# Nanobody variants against an actinomycete immunity protein

## The starting interface

The starting design was a nanobody (VHH) that sat with CDR2, CDR3 and the adjoining framework against its target, a contact-dependent growth inhibition system immunity protein from Actinomycetes. All structures and effects came from computational assessment of the interface, and none from experiment.

Target: MTAAPDPRRSVEQLTRSHWPDPPPGATRLVTVAHALRRRPVGELTVEQLRLLIGQRIDLPHLLPLALRVLRADPLAEGDLYPGDLLAAVLRCTAEDWSGCPGAEAEVRELARTSGIRP

Starting design: QVQLVESGGGLVQAGGSLRLSCAASGSTISLFPMGWYRQAPGKQRDFLAVIPTGGFTIYADSVKGRFTISRDNAKNTAYLQMNSLKVEDTAVYYCAAINPADGGKKYWGQGTQVTVSS

Predicted structure:
């Protein structure tokens, strides 16, 4: 299982990937994603994690954080429904897991023990 | 705007079974996670189950193993199969369509009464 990143660092700092400011007229999703990339990852809410993971932003650093949340509460709820964070993580593809050794196996075990059915 | 109508409620003896239906109109349910909730008198509306547009079903612990949520997108209908009913399952049961594009806004049906007698 991959170790969680320093919670005081942002996605921008962890990836060393600086996004320019969003252009005038950018959509809410684009504006929020840019803002969240500069926020310390330890301050991200369940919904903010769900949003970033759903957009496939920095999965190697954010999936370990999501796993910490899910170990404590597999039904952690963002804005949609109980378990919506787990649902977003379960949608990850083989490519998405390639940077996070062991994460897929752990997520599938959490889903199985939580009574989630395919 | 989607409209939902629940049916299949009624009076049943403890240990019995009921199948609830949630017929949708005005929009296809294929784009919505569909959920079931219930509310006993004087209590808050409780989450029971959700079936996302694709992927895994999620259940509250209180109904896991006894209730099964399903959907038939061709019939524009969601279902809740309830087995091994208990007196404490007595409530009004509500279907919800959850709109991910609108911050998880829920569209509710009118509810159907389920009464479980000893």
């Amino acid at each position: 299982m991959t170790a969680a990143p320093d919670p005081r660092r942002s996605v921008e700092q962890l990836t060393r990937s600086h996004w320019p400011d969003p252009p005038p007229g950018a959509t809410r999703l684009v504006t929020v994603a840019h803002a969240l990339r500069r926020r310390p990852v330890g301050e991200l809410t369940v919904e903010q994690l769900r949003l970033l993971i759903g957009q496939r932003i920095d999965l190697p650093h954010l999936l370990p954080l999501a796993l910490r949340v899910l170990r404590a509460d597999p039904l952690a709820e963002g804005d949609l429904y109980p378990g919506d964070l787990l649902a977003a993580v379960l949608r990850c593809t083989a490519e998405d897991w390639s940077g996070c050794p062991g994460a897929e196996a752990e997520v599938r075990e959490l889903a199985r023990t939580s009574g989630i059915r395919p | 705007q989607v409209q939902l109508v629940e049916s299949g409620g009624g009076l049943v003896q403890a240990g019995g079974s009921l199948r609830l239906s949630c017929a949708a109109s005005g929009s296809t349910i294929s784009l919505f996670p569909m959920g079931w909730y219930r509310q006993a008198p004087g209590k808050q509306r409780d989450f029971l189950a959700v079936i996302p547009t694709g992927g895994f079903t999620i259940y509250a612990d209180s109904v896991k193993g006894r209730f099964t949520i399903s959907r038939d997108n061709a019939k524009n209908t969601a279902y809740l199969q309830m087995n091994s009913l208990k007196v404490e399952d007595t409530a009004v049961y509500y279907c919800a369509a959850i709109n991910p594009a609108d911050g998880g806004k829920k569209y509710w049906g009118q509810g159907t009464q389920v009464t479980v007698s000893s």

Numbering is sequential along each chain rather than by an antibody scheme, and residues belong to the binder unless marked as the target's.

The binder gathered around target Y81, a loop residue contacted by P33, V50, I58 and I98. On either side, I98 and P100 met target L80, and F47 met target P82. CDR2 also ran along the target's C-terminal tail, where F56 lay against target I116, R117 and P118 and reached the helical target residue L90. T57 paired its backbone with that of target R117, while Y59 and K64 added contacts nearby.

## CDR2 and the surroundings of target Y81

The first variant combined P52G and F56H, and the predicted effect was negative. H56 kept only target P118 from the phenylalanine's contacts, G52 lost a faint touch on target Y81, and the T57 side chain lost its hydrogen bond to the target R117 backbone. The smaller, more polar histidine probably suited this hydrophobic patch poorly, although the glycine may have contributed. The starting design remained the parent sequence, the base for further swaps.

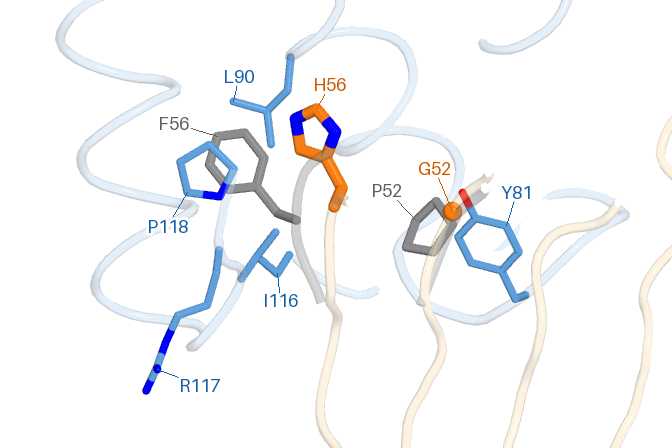
F56H and P52G are shown near target Y81, L90, I116 and P118, with old side chains gray, new ones orange and target residues blue. These views use one predicted model apiece and draw its polar contacts as dashes; a bond that most other predictions lack is treated as absent in the text.

F56Y with P100L was inferior by the score. Y56 met the same target residues as F56, L100 stayed against target L80, and K64 gained contacts with target T113 and S114. These contacts did not explain the decline.

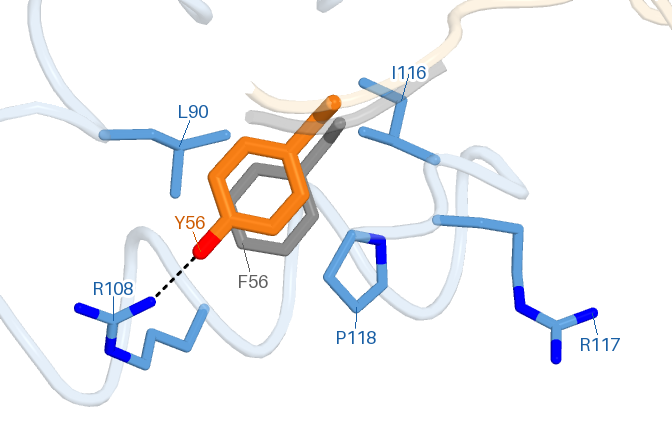
F56Y is shown among target L90, R108, I116, R117 and P118.

P33Y, G55D, I58F and I98Y together were strongly disfavored by the calculation, which found no reliable placement for the binder. Three of the swaps put aromatic rings around target Y81, so crowding was a plausible cause.

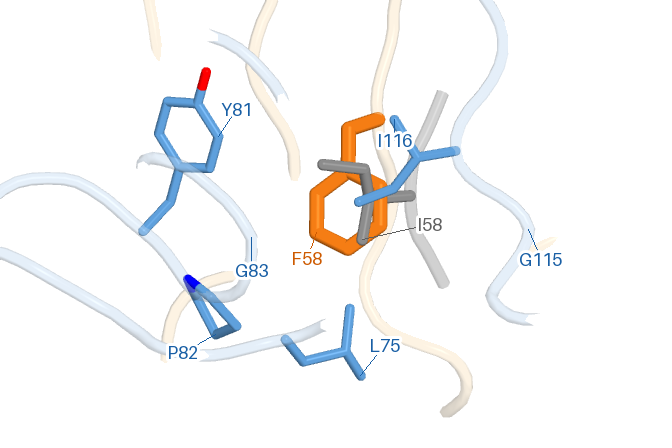
I58F is drawn beside target Y81, P82, G83 and I116.

The pair T57I and I98N was expected to hurt. I57 preserved the backbone pairing with target R117 but had no hydroxyl for threonine's additional hydrogen bond. N98 bonded to the backbone of target L80 while letting go of target Y81. Gains elsewhere, including a salt bridge from K106 to target E77, apparently did not compensate.

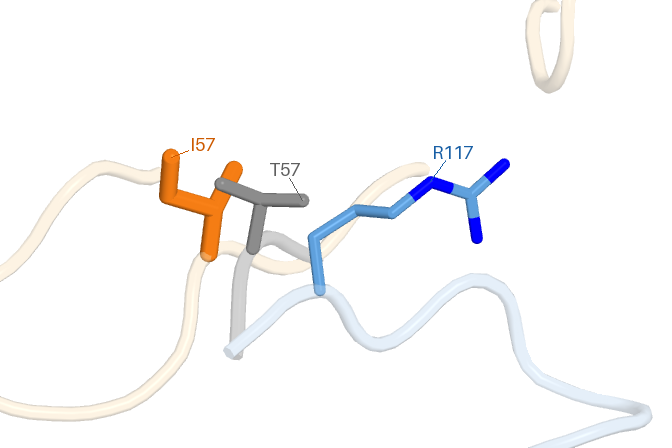
T57I is shown next to target R117.

A variant carrying V50L, P52L, I58M and Y59F was predicted to bind far more weakly. Its position on the target was too uncertain for contacts to be read. Longer side chains at 50, 52 and 58 may have overfilled the space around target Y81.

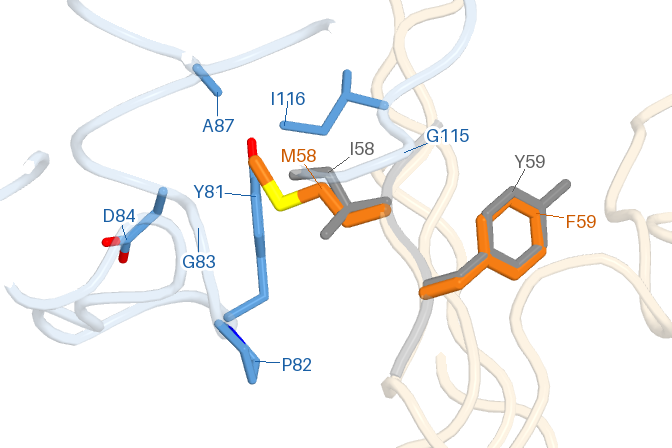
I58M and Y59F, laid onto the parent's pose, are shown near target Y81, G83, G115 and I116.

For P33D, V50F, P52E and G103S, the predicted effect was strongly negative, and no dependable complex emerged. A phenylalanine might not have fitted where valine met target Y81, but two acidic residues arrived nearby at the same time, and the causes could not be separated.

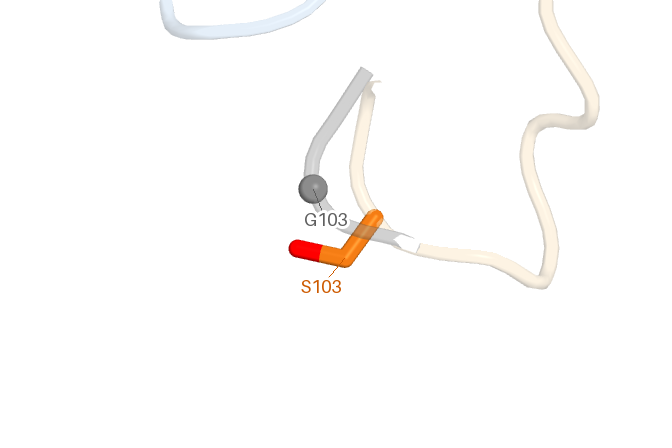
G103S is laid onto the parent's pose, with no target residue close enough to be drawn.

The combination of P33G, F56W, T57S and G104I was far inferior by the score. It altered residues touching both target Y81 and the target's tail, and without a trustworthy model the loss could not be traced to either site.

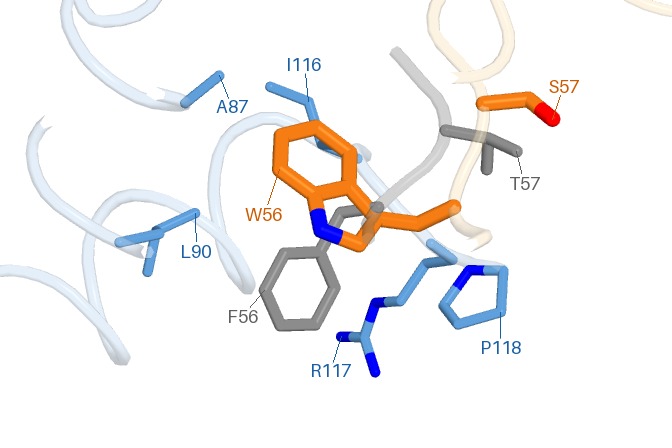
F56W and T57S are shown with target L90, I116, R117 and P118.

## The CDR2 strand and the flank of CDR3

T57Q and G104Y were disfavored by the calculation. Y104 rested on target D79, which glycine had only grazed. Q57 kept the backbone pairing with target R117 but lost the side-chain hydrogen bond, and F56 exchanged target P118 for target A87. A less favorable fit along the tail may have outweighed the new CDR3 contact.

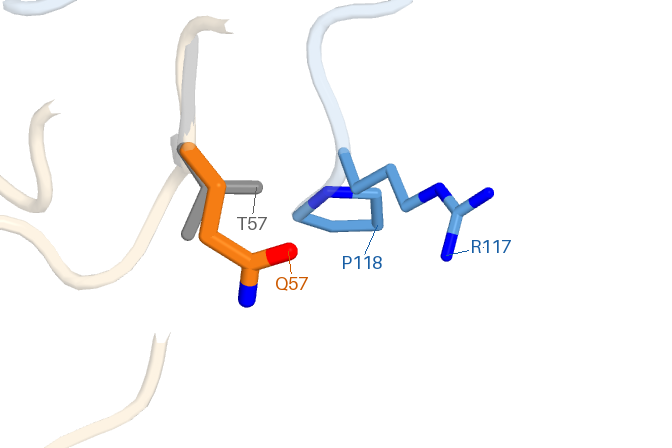
T57Q is drawn alongside target R117 and P118.

Swapping in P52L, I58V, G103D and K106Y was expected to hurt considerably, and the binder could not be placed with confidence. Of the replaced residues, only I58 had been in firm contact, spanning target Y81, G83 and I116. Shortening it was one possible cause.

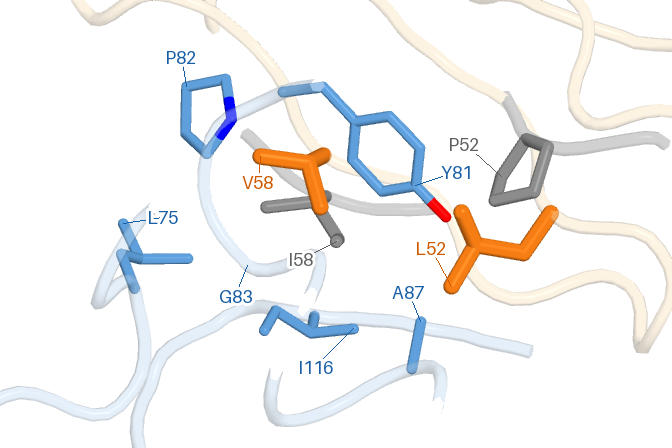
I58V and P52L are shown near target Y81, G83, A87 and I116.

With G55I, F56L, I58T and G104I, binding was predicted to be much weaker, and the modelled arrangement was unreliable. F56 and I58 had both covered target I116, so smaller replacements, one of them polar, plausibly left it less well buried. Replacing two glycines could also have strained the loops.

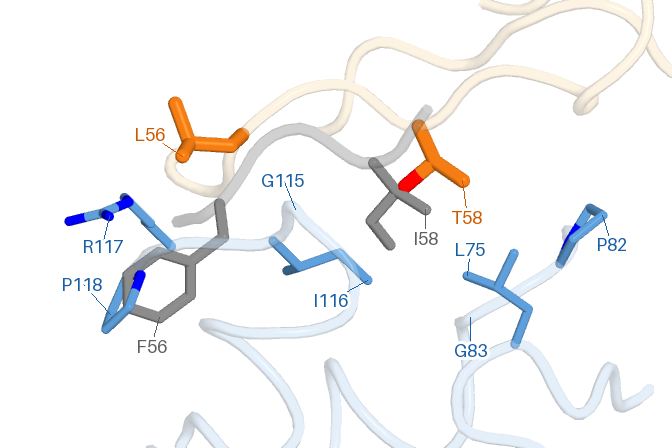
F56L and I58T are drawn with target G83, I116, R117 and P118.

T57D with I98F had a negative predicted effect. F98 kept target L80 and Y81 and extended to target P82, although P100 slipped off target L80. D57 lost the hydrogen bonding to target R117, backbone pairing included, and only skimmed the tail. That loss seemed the likelier cause, but it was not isolated.

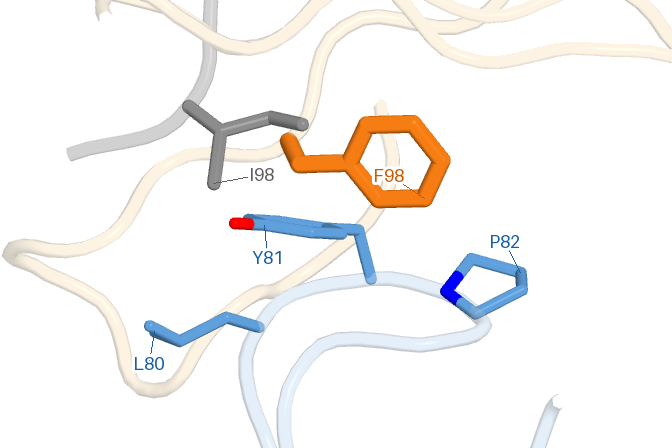
I98F is shown against target L80, Y81 and P82.

The calculation strongly disfavored the set V50Y, Y59N, G103R and G104A, giving it no credible binding mode. Tyrosine may have been too bulky in valine's place beside target Y81, and asparagine offered less surface than Y59 had laid against target R117.

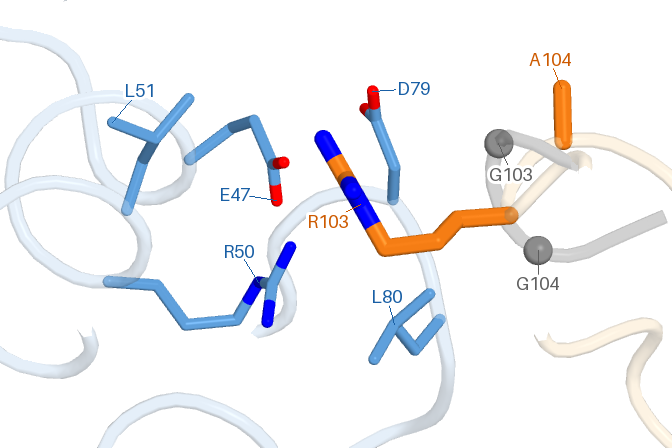
G103R and G104A, laid onto the parent's pose, are shown near target E47, R50, D79 and L80.

## The target's tail and the CDR3 loop

G55W, F56Y, I98Y and P100F made a variant that was far inferior by the score. Its geometry was uncertain, leaving only the inference that so much aromatic bulk fitted poorly at the target's tail and around target L80.

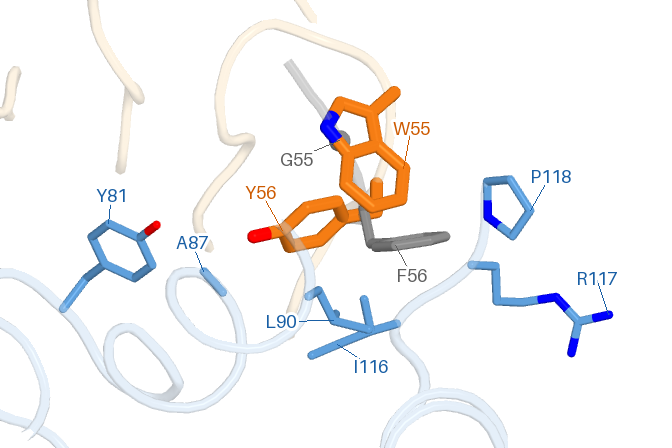
F56Y and G55W are drawn among target Y81, L90, I116, R117 and P118.

F56W paired with K105P was predicted to bind much more weakly, with no well-defined complex. K105 had made no lasting target contact, so any harm from proline would probably have come through the shape of CDR3. The pair alone could not distinguish this from an effect of the larger ring at 56.

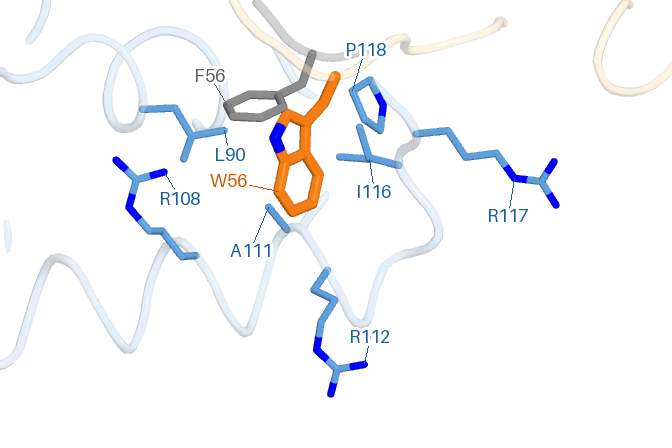
F56W is shown with target L90, R108, A111, I116 and P118.

For P52T with G104P, the predicted effect was positive. Neither new residue did much directly: T52 brushed target Y81 and A87, and P104 held no persistent contact. Elsewhere in CDR3, D102 gained packing and a hydrogen bond to the backbone at target L29, K105 reached target D79, and P100 eased away from target L80. This suggested a repositioned loop, perhaps through proline's restricted backbone. Both swaps entered the parent sequence.

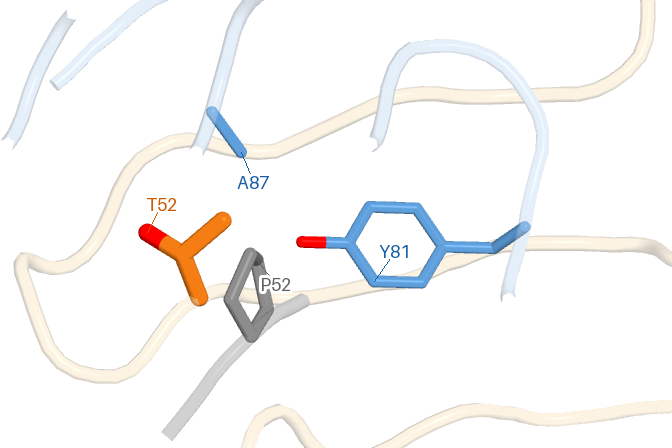
P52T is drawn near target Y81 and A87.

Adding F56W and P100E gave a variant predicted to bind more tightly. W56 set a broader ring against the same target L90, I116, R117 and P118. Where proline had only skirted target R50 and L80, E100 leaned on target L80 and formed a salt bridge with target R91. Either swap could have supplied the gain, which came despite D102 losing its packing against target L29, and both were carried forward. Tryptophan's fit here cast suspicion on K105P in the earlier pair, though the parent sequence had since changed.

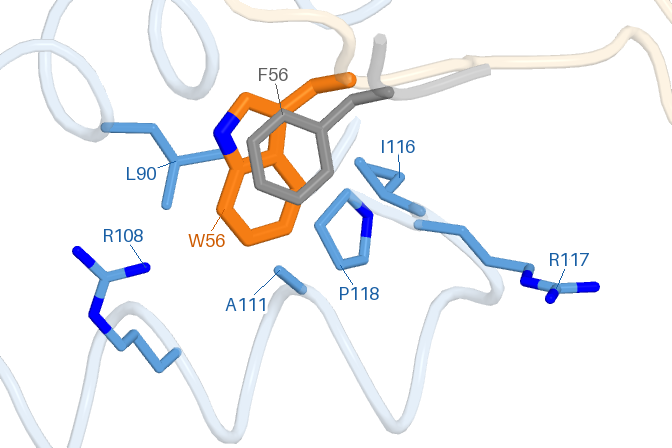
F56W is shown among target L90, A111, I116, R117 and P118.

I29F and D102N, combined with the reversions W56F and E100P, were disfavored by the calculation. P100 gave up the salt bridge to target R91, and F56 met the same target residues with a smaller ring. Binder position 29 stayed out of contact. N102 kept its hydrogen bonds to the backbone of target R28 and L29 but lost the one to target T27. The result was consistent with undoing the previous gain.

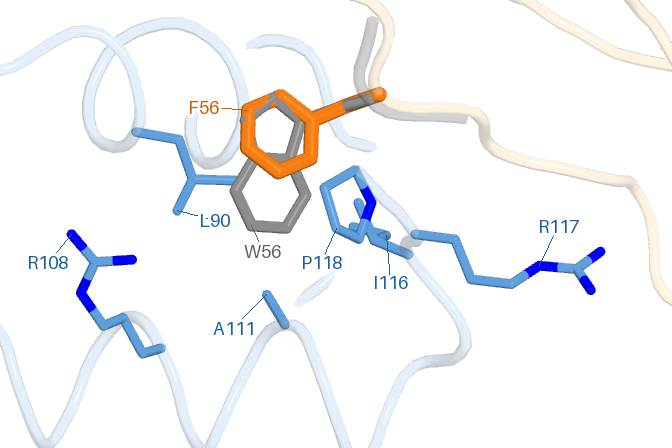
W56F is drawn beside target L90, A111, I116, R117 and P118.

## Target Y81 and the neighboring helices

The variant with S30R, P33D, E100P and A101L was superior by the score. D33 retained proline's packing against target Y81, added a hydrogen bond to it, and took over the salt bridge to target R91 from E100. P100 now lay against target R91, with its backbone hydrogen-bonded to target R50. Unlike alanine, L101 reached the interface, touching target G54 and bonding through its backbone to target Q55. R30 made no stable contact, K106 gained target L80, and D102 and K105 shed some contacts.

An aspartate at 33 seemed well placed to serve both the target's tyrosine and its arginine, though no swap could be credited alone, and P33D had earlier appeared in a strongly disfavored combination. All four swaps joined the parent sequence.

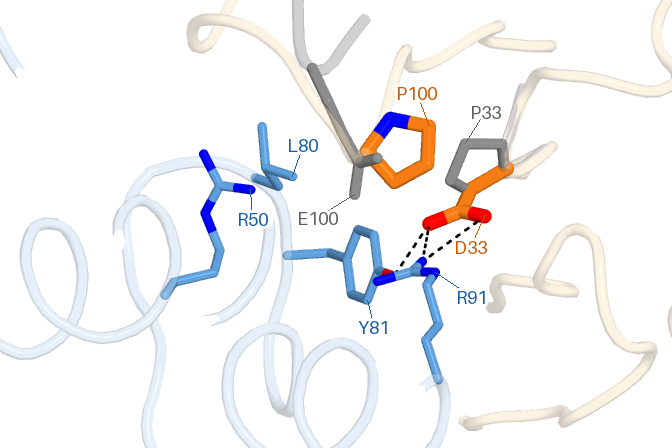
E100P and P33D are shown with target R50, L80, Y81 and R91.

V50A with W56F was expected to hurt, and the parent sequence was kept. A50 still touched target Y81, but with less side chain, and F56 did not reach target A111, which W56 had by then come to contact. Thinner hydrophobic packing at either site could have explained the result.

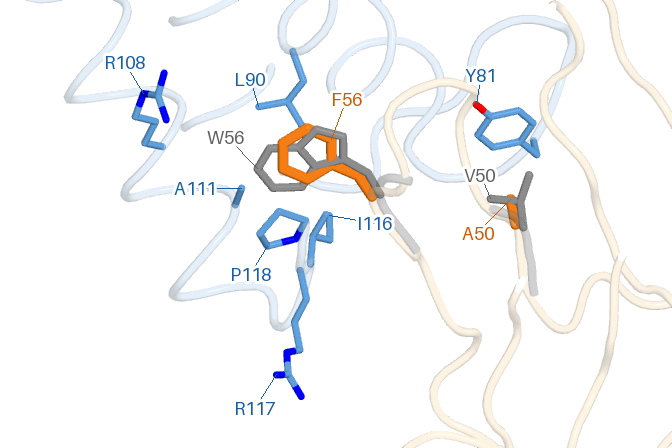
W56F and V50A are drawn near target Y81, L90, A111 and I116.

## The whole interface

The best design carried S30R, P33D, P52T, F56W, A101L and G104P. It was predicted to bind far more tightly than the starting design, and its interface was modelled with confidence.

Final design: QVQLVESGGGLVQAGGSLRLSCAASGSTIRLFDMGWYRQAPGKQRDFLAVITTGGWTIYADSVKGRFTISRDNAKNTAYLQMNSLKVEDTAVYYCAAINPLDGPKKYWGQGTQVTVSS

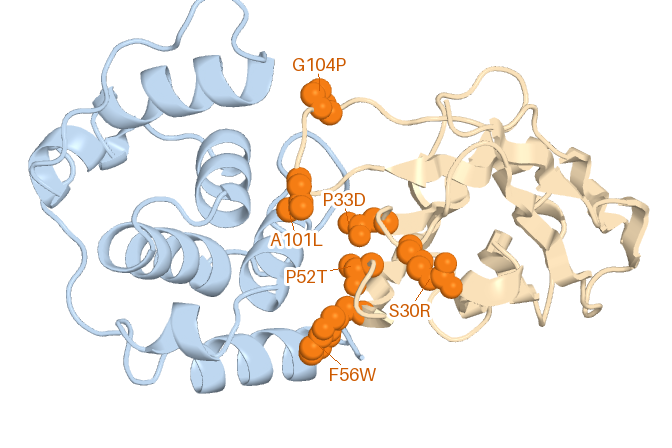
The whole final complex is shown with the target pale blue, the binder pale orange and the side chains that differ from the start as orange spheres.

The predictions favored a binder that enclosed target L80, Y81 and P82 with hydrophobic side chains: F47 and the medium-sized, branched V50, I58 and I98. They also favored designs with an acidic residue within reach of target R91, supplied in the best one by D33, which hydrogen-bonded to target Y81 as well. Along the tail, the preferred arrangement was a large aromatic ring, W56, against target L90, A111 and I116, with T57 holding the backbone pairing to target R117. In CDR3, P100 and L101 presented backbone groups to target R50 and Q55, while P104 and K106 met target D79 and L80.

The calculation disfavored variants that enlarged or trimmed V50, replaced T57, I58 or I98, put histidine, leucine or tyrosine at 56, placed proline at 105, or added several bulky residues at once. Because every swap was tested alongside others, these preferences applied most securely to the combinations in which they appeared.